The starting design is a 73-residue minibinder that lays two helices against the putative calcium-binding protein CML34 from Folsomia candida.

Target: MAHNRRYDHYEVEAVFKKMPTFNDDTIDVTDLNVFFANMNYTCTDEQRAAYNKYLRDYHNRKLPLDLAVACLAVIDDPKEMMRHNVTALDQNKDGIIDEAEFKCIVQLLLVHDPTFPKVDYAKFFEEADTDGDGQVTIEEAVEWIGKNTKK

Starting design: SERVKKRLELVGFQFFLYFNHKYFPNEENPSEEEKARREKLIDEFLEKLGVFLKELKKYFEEMERLEEAAANQ

In silico complex, binder last:
Amino acid sequence: MAHNRRYDHYEVEAVFKKMPTFNDDTIDVTDLNVFFANMNYTCTDEQRAAYNKYLRDYHNRKLPLDLAVACLAVIDDPKEMMRHNVTALDQNKDGIIDEAEFKCIVQLLLVHDPTFPKVDYAKFFEEADTDGDGQVTIEEAVEWIGKNTKK
Amino acid sequence: SERVKKRLELVGFQFFLYFNHKYFPNEENPSEEEKARREKLIDEFLEKLGVFLKELKKYFEEMERLEEAAANQ
């Protein structure tokens, strides 16, 4: 299989709660392979090792249910993954990204891809800010990122 | 602080997934040389991500502090 499908919330939750280490809305990284298998999630051995290392380094070996749901909903869809990243930075959950939040998005992109072109905040915000309040919509940010990242 | 932790976990893991899919697509068997190169890239990426997340944590904590101050007005 070249690509995985998107997974809805209920199917992820149903499989997740059946894991041997399920407790307090988390599972231990030792269940990760079984969890992926039961979800029919296909990944390479390198990707699997990377998942294990990341959870050990940053999540105290635990995968929270809400994280699993959020991430598997957009797996293998780079545009929707970016929409979720941008949405996670929206503090007010009003669909508007301020300049400080957009700078965080650009910094994230530069960590991921050092060749990402420098962004002109003033020009981008000027074009997108219809009310003059320094705000850009999530959709505008995602579309701009898609046009400016190499596939 | 619990809210900040949850936000950091979401941003960090979703960005890790984006990286993982860009550099390790579901393709046929890579060479042993390519596997070694990919493992090195993962290690470098995770180190850079850790540095970024520490800075982002400071930003989220400051924003939370300002939000609490405004709510007390």

The first helix runs past target residues Tyr51, Tyr54, Cys71 and His84, while the second reaches Tyr58, Leu108 and Val111. All structures and binding effects described here, however plausible, are computed rather than measured. Each candidate is compared with the incumbent, the best design so far. Changes are always in the binder, and contact partners belong to the target unless marked otherwise.

## Candidate 1

Histidine 21, which hydrogen-bonds to Tyr41 and Asp76 and rests on Ile75, changes to lysine. There is reason to expect that this makes binding weaker. No reliable pose emerges, but lysine's lone amine may be a poor substitute in this polar network.

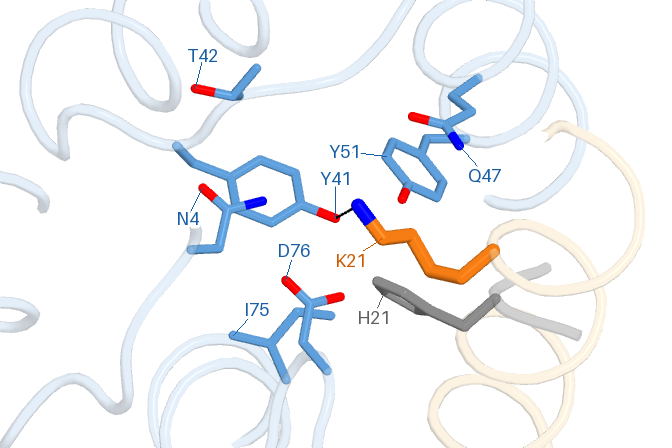
Histidine 21 to lysine near Tyr41, Ile75 and Asp76, with the old side chain gray, the new one orange and target residues blue. Dashes in these pictures mark polar contacts in a single prediction; the text follows the consensus of the predictions, so the two can differ.

## Candidate 2

The changes are phenylalanine 13 to valine, tyrosine 18 to histidine and phenylalanine 24 to isoleucine. The original rings lie against Tyr54 and Leu67, Pro78 and Met81, and Glu46 and Gln47, respectively. The model says the combination weakens the interface. The binder cannot be placed with confidence; reduced nonpolar bulk is a possible cause, though no single change can be blamed.

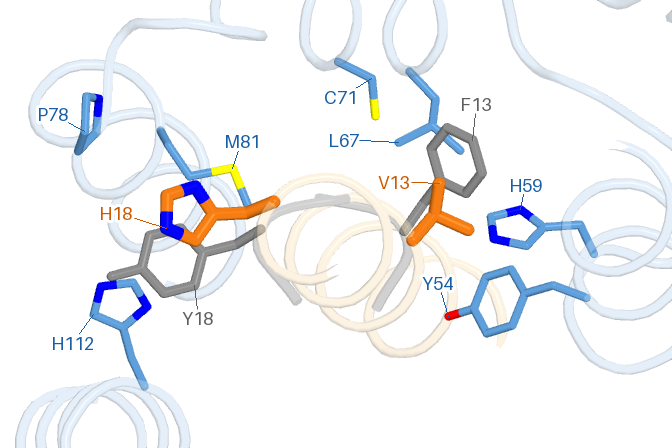
Phenylalanine 13 to valine and tyrosine 18 to histidine, with Tyr54, Leu67, Pro78 and Met81.

## Candidate 3

Changing phenylalanine 15 to serine removes a ring that touches Leu108, Leu109, Val111 and His112. In this model, the binder appears better at binding, and the candidate becomes the incumbent. Serine hydrogen-bonds to Asn85. The ring may have been too bulky here, despite its mostly nonpolar neighbors.

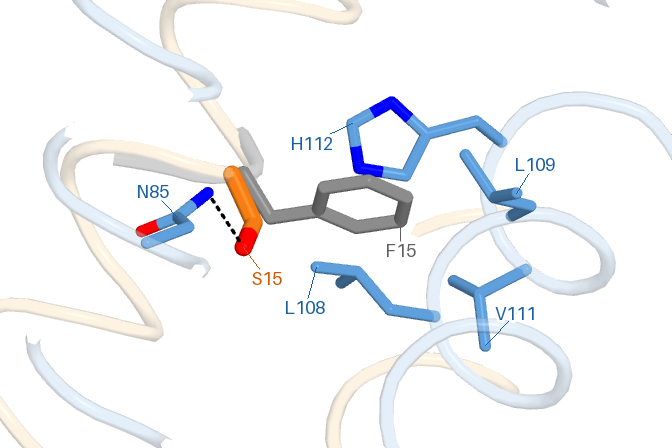
Phenylalanine 15 to serine, with Asn85, Leu108 and His112.

## Candidate 4

Phenylalanine 13, in contact with Tyr51, Tyr54, Leu63, Leu67 and Cys71, changes to alanine. Binding is expected to be neither stronger nor weaker, so the incumbent stays. Alanine still meets Tyr54 and Leu67 and keeps the backbone hydrogen bond to Tyr54, which suggests that the ring adds little.

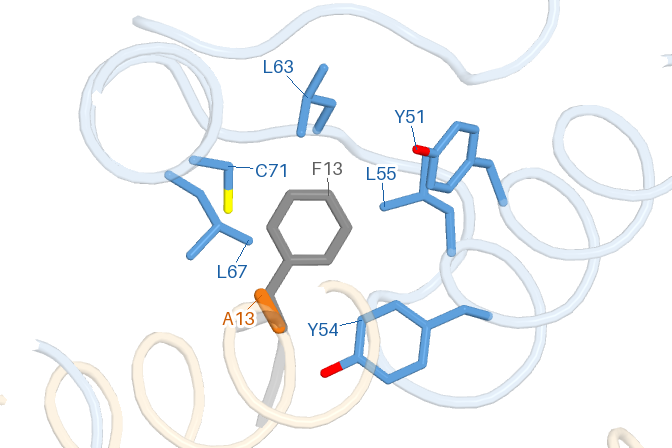
Phenylalanine 13 to alanine, with Tyr51, Tyr54 and Leu67.

## Candidate 5

Histidine 21, now hydrogen-bonded to Tyr41, Tyr51 and Asp76, changes to arginine. The model rates the interface about the same, and histidine stays. Arginine forms a salt bridge with Asp76 and hydrogen-bonds to Tyr41, Gln47 and the Thr42 backbone. Its branched tip may sustain a network that lysine cannot.

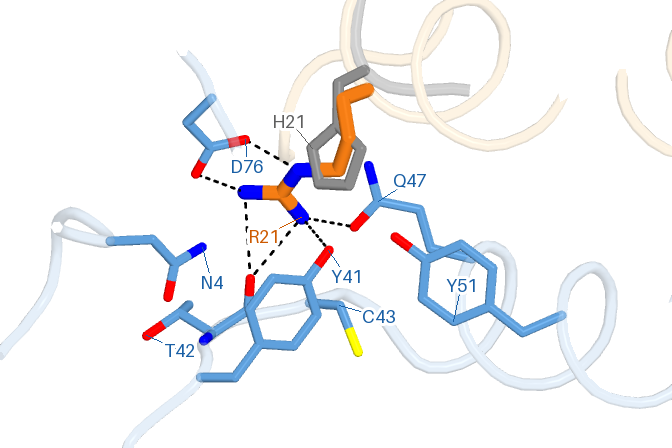
Histidine 21 to arginine, with Tyr41, Gln47 and Asp76.

## Candidate 6

This candidate combines phenylalanine 16 to serine, phenylalanine 19 to isoleucine and phenylalanine 52 to valine. The first ring sits on Ala50, Tyr51 and Tyr54, the second on His112, and the third on Gln107, Leu108 and Val111. The modelled binder appears far worse at binding. Its placement is uncertain, but stripping aromatic surface from both helices probably loosens the fit.

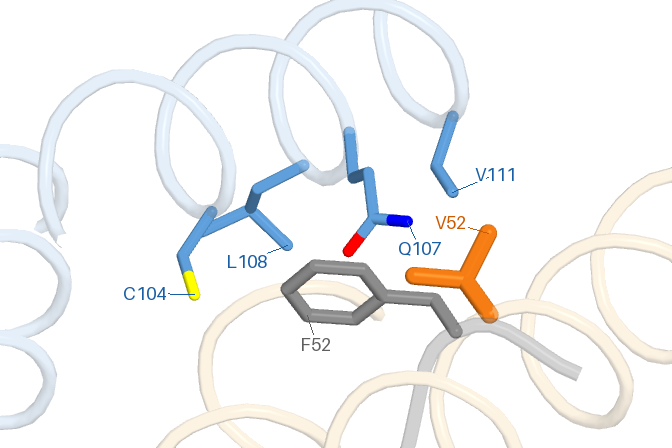
Phenylalanine 52 to valine, with Gln107, Leu108 and Val111.

## Candidate 7

The changes are glutamine 14 to arginine, phenylalanine 16 to tyrosine and leucine 46 to isoleucine. The glutamine meets Cys71 and His84, the phenylalanine Ala50, Tyr51 and Tyr54, and the leucine Lys53, Tyr54 and Tyr58. There is reason to expect weaker binding. Without a dependable structure, the cause remains open.

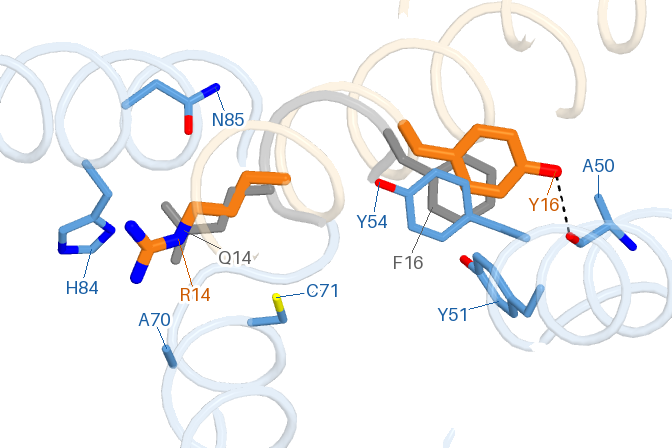
Glutamine 14 to arginine and phenylalanine 16 to tyrosine, with Tyr51, Tyr54, Cys71 and His84.

## Candidate 8

Changing aspartate 43 to glutamate lengthens a side chain that forms a salt bridge with Lys53. The model says the interface is about as strong, and the change is not kept. Glutamate finds no lasting partner, so the bridge probably contributes little.

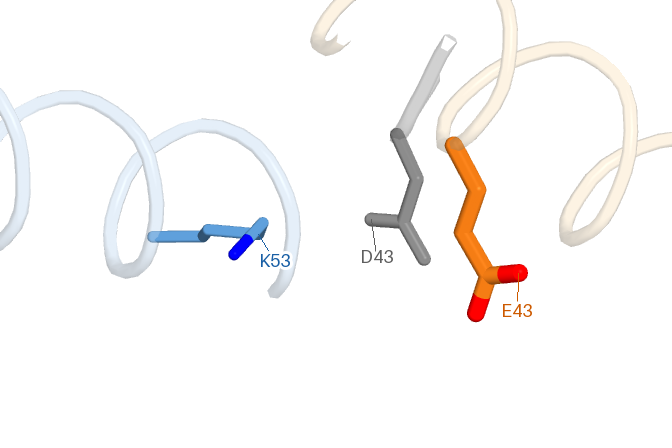
Aspartate 43 to glutamate, with Lys53.

## Candidate 9

Glutamine 14, which touches Cys71 and hydrogen-bonds to His84, changes to tyrosine. In this model, the binder appears far better at binding, and it becomes the incumbent. The ring settles against Ala70, Val74, His84 and Asn85. It plausibly fills a partly nonpolar hollow, outweighing the contacts that binder Phe13 loses with Tyr51 and Leu63.

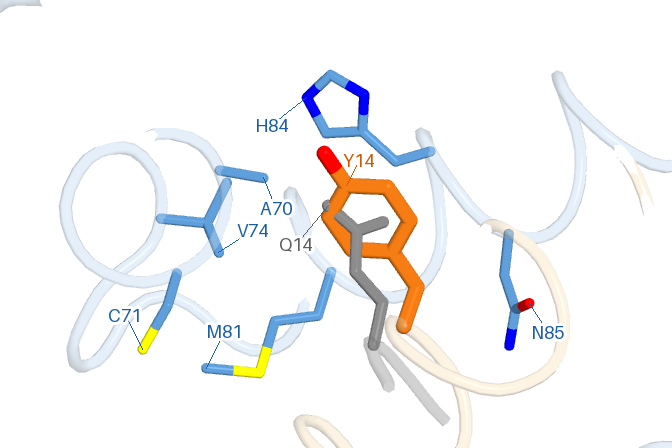
Glutamine 14 to tyrosine, with Ala70, Val74, His84 and Asn85.

## Candidate 10

Phenylalanine 52, resting on Gln107, Leu108 and Val111, changes to histidine. Binding is expected to be much weaker. No trustworthy pose results, but a smaller, more polar ring likely covers this hydrophobic patch poorly. That reading also fits candidate 6, which has valine here.

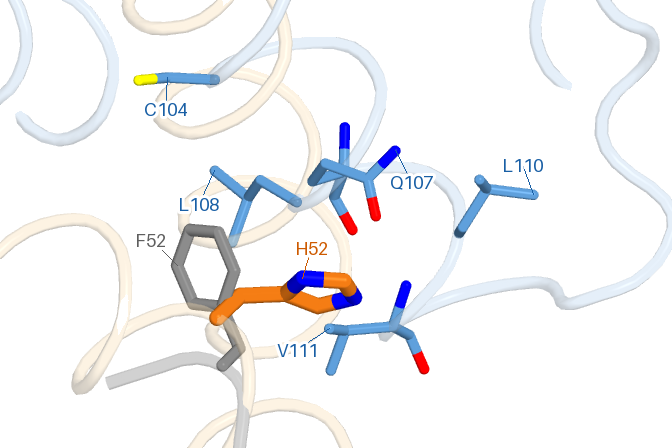
Phenylalanine 52 to histidine, overlaid on the earlier design's pose, with Gln107, Leu108 and Val111.

## Candidate 11

Lysine 48, which only grazes Leu110, Val111 and Pro114, changes to arginine. The model finds the interface essentially as strong as before, and the incumbent stands. Arginine lies against Val111 and Pro114 and hydrogen-bonds to the Val111 backbone, yet these added contacts bring no evident benefit.

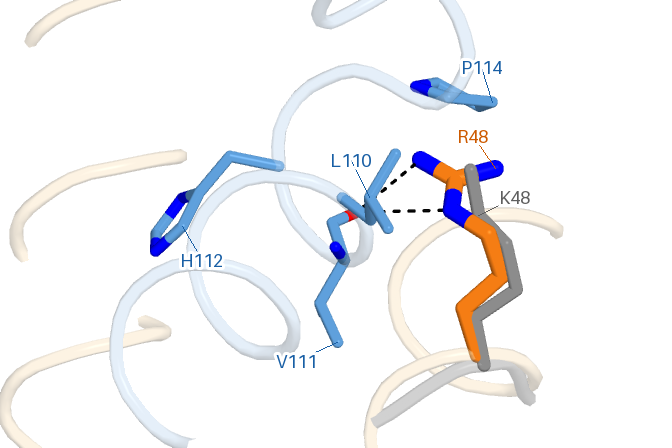
Lysine 48 to arginine, with Val111 and Pro114.

## Candidate 12

Changing valine 11 to isoleucine enlarges a side chain that touches Ala88 and Leu89. The modelled binder appears no better or worse at binding, and valine stays. Isoleucine meets the same partners, so its extra carbon probably buries little more surface.

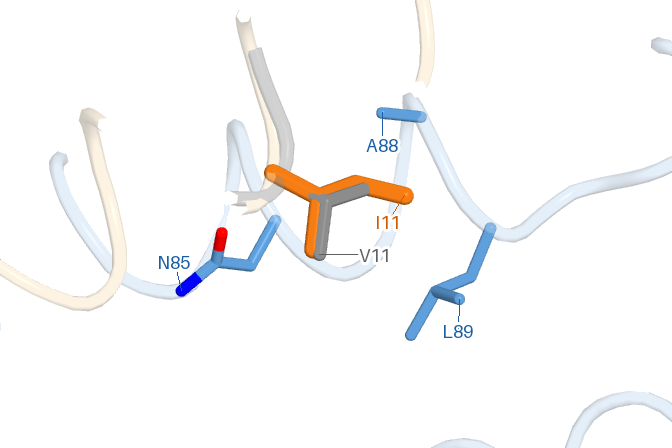
Valine 11 to isoleucine, with Ala88 and Leu89.

## Candidate 13

Glutamate 9, which contacts His59 and Leu67 close to the likewise negative Asp66, changes to isoleucine. There is reason to expect similar binding, and the change is set aside. Isoleucine keeps the Leu67 contact and removes the repulsion, but binder Lys6 loses its salt bridge with Asp66. The effects may cancel.

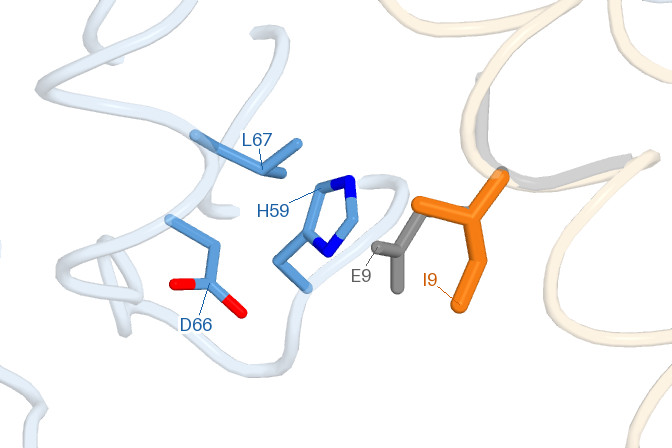
Glutamate 9 to isoleucine, with His59, Asp66 and Leu67.

## Candidate 14

The changes are serine 15 to threonine, leucine 46 to tyrosine and phenylalanine 60 to methionine. In the incumbent, the serine hydrogen-bonds to His112, the leucine meets Lys53, Tyr54 and Tyr58, and the phenylalanine touches Leu89. The model says the set weakens the interface. Threonine hydrogen-bonds to Asn85 and tyrosine to the backbone of Ala50 and Tyr54, while methionine merely brushes Ala88 and Gln91. Lost Leu89 packing or crowding by the larger residues could be responsible.

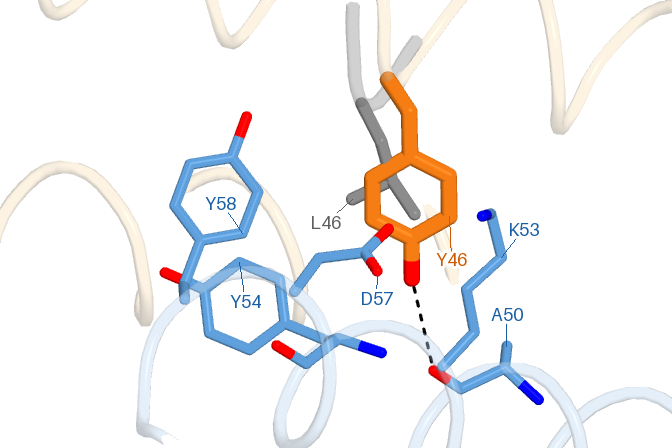
Leucine 46 to tyrosine, with Ala50, Lys53, Tyr54 and Tyr58.

## Candidate 15

This candidate joins glycine 12 to isoleucine, tyrosine 14 to lysine and leucine 17 to arginine. The glycine just reaches Tyr54, the tyrosine lies by Val74 and His84, and the leucine contacts Tyr51, Cys71 and Met81. In this model, binding appears far worse. No clear pose is available, but charges in largely nonpolar sites and new bulk beside Tyr54 could each be costly.

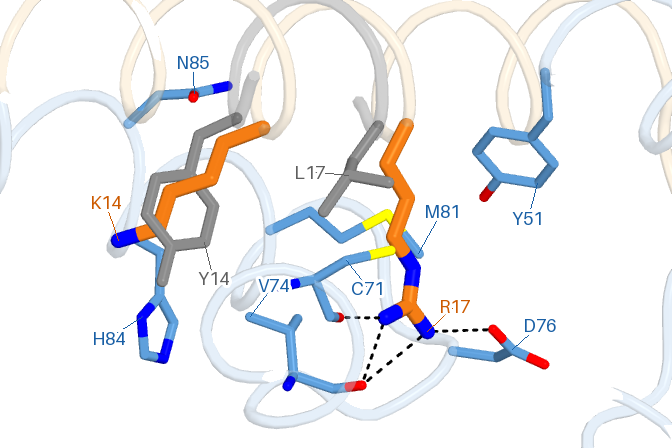
Leucine 17 to arginine and tyrosine 14 to lysine, with Tyr51, Cys71, Val74 and Met81.

## Candidate 16

The changes are phenylalanine 16 to methionine, tyrosine 18 to tryptophan and tyrosine 59 to isoleucine. The first ring touches Ala50, Tyr51 and Tyr54, the second Pro78, Met81, Met82 and His112, and the third Ala100 and Cys104. Much weaker binding is expected. Methionine loses Ala50, tryptophan keeps the old partners and adds Thr149, and isoleucine scarcely reaches Gln91 and Cys104. Looser packing at binder positions 16 and 59 may contribute, though tryptophan could also fit poorly.

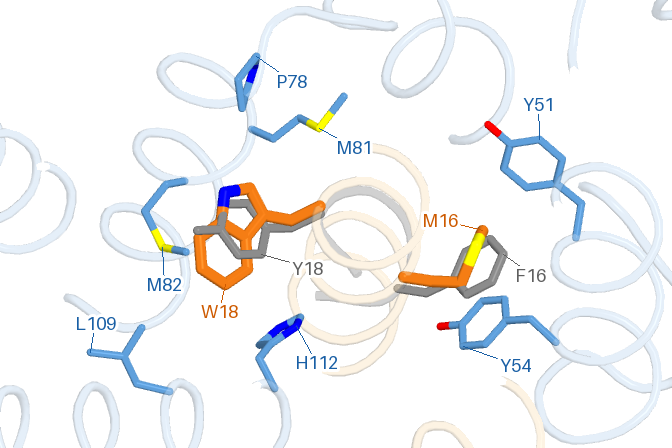
Tyrosine 18 to tryptophan and phenylalanine 16 to methionine, with Tyr51, Tyr54, Met81 and His112.

## Candidate 17

This candidate combines asparagine 20 to leucine, isoleucine 42 to leucine and lysine 48 to arginine. The asparagine hydrogen-bonds to the Gln47 backbone, the isoleucine touches Ala50, and the lysine skims Leu110, Val111 and Pro114. The model says the set strengthens the interface, and all three changes are carried forward. Binder Leu20 rests on Gln47 and Tyr51, binder Leu42 on Ala50 and Lys53, and arginine again engages Val111 and Pro114. Since arginine alone makes no clear difference, the leucines may supply the gain, but neither is tested separately.

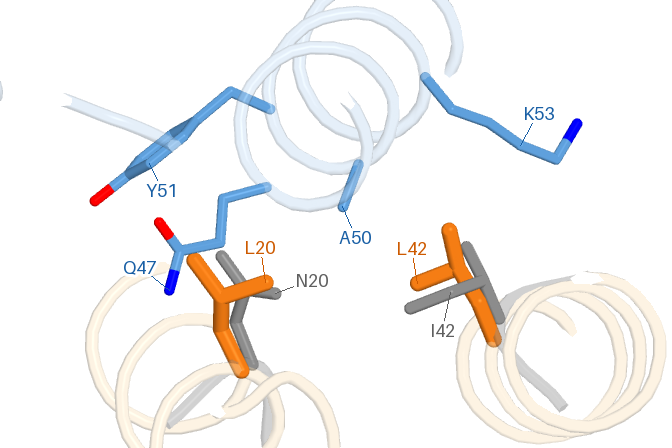
Asparagine 20 to leucine and isoleucine 42 to leucine, with Gln47, Ala50, Tyr51 and Lys53.

## Candidate 18

Phenylalanine 13, now against Tyr54, Leu67 and Cys71, changes to alanine in the new incumbent. The modelled binder appears no better or worse at binding, so phenylalanine stays. Alanine retains the Leu67 contact and the backbone hydrogen bond to Tyr54, again suggesting that the ring is dispensable.

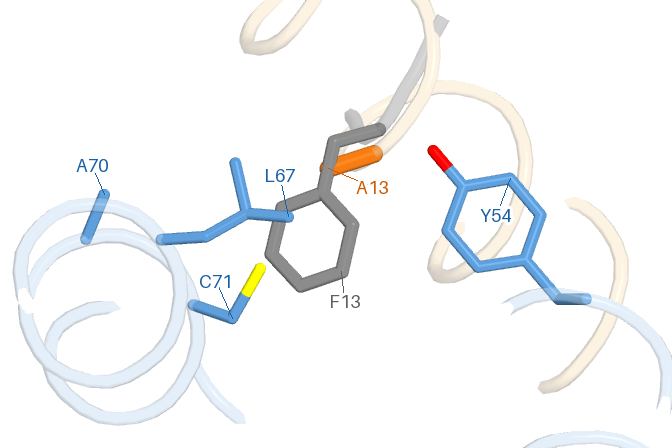
Phenylalanine 13 to alanine, with Tyr54, Leu67 and Cys71.

## What the predictions favor

Candidate 17 is the best design overall, with a confidently modelled interface and far better predicted binding than the start. It carries glutamine 14 to tyrosine, phenylalanine 15 to serine, asparagine 20 to leucine, isoleucine 42 to leucine and lysine 48 to arginine.

Final design: SERVKKRLELVGFYSFLYFLHKYFPNEENPSEEEKARREKLLDEFLERLGVFLKELKKYFEEMERLEEAAANQ

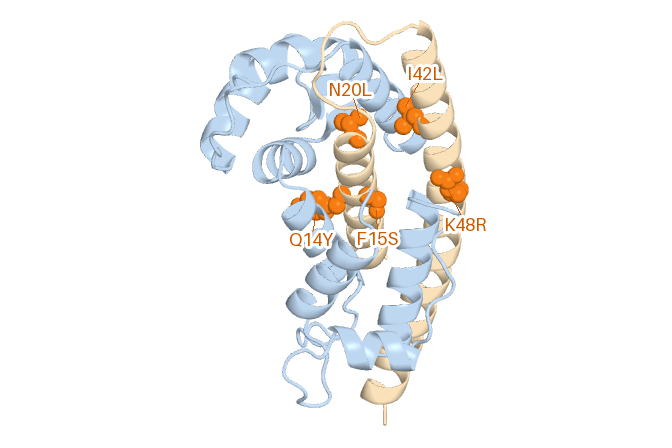
The final complex, with the target pale blue, the binder pale orange and side chains that differ from the start as orange spheres.

The predictions most clearly favor a binder with tyrosine at position 14 against Ala70, Val74 and His84, a small polar residue at 15 near Asn85, and phenylalanine at 52 on Leu108 and Val111. Position 21, near Asp76, accepts histidine or arginine. Combined changes give less direct support for binder Phe16, Leu17, Tyr18, Leu46 and Tyr59, and for leucines at 20 and 42. Binder positions 9, 11, 13, 43 and 48 tolerate the single changes tried.

The predictions argue against lysine at 21, histidine at 52 and a bulky ring at 15. More tentatively, they disfavor positive charges at 14 and 17 and the removal of several aromatic contacts at once.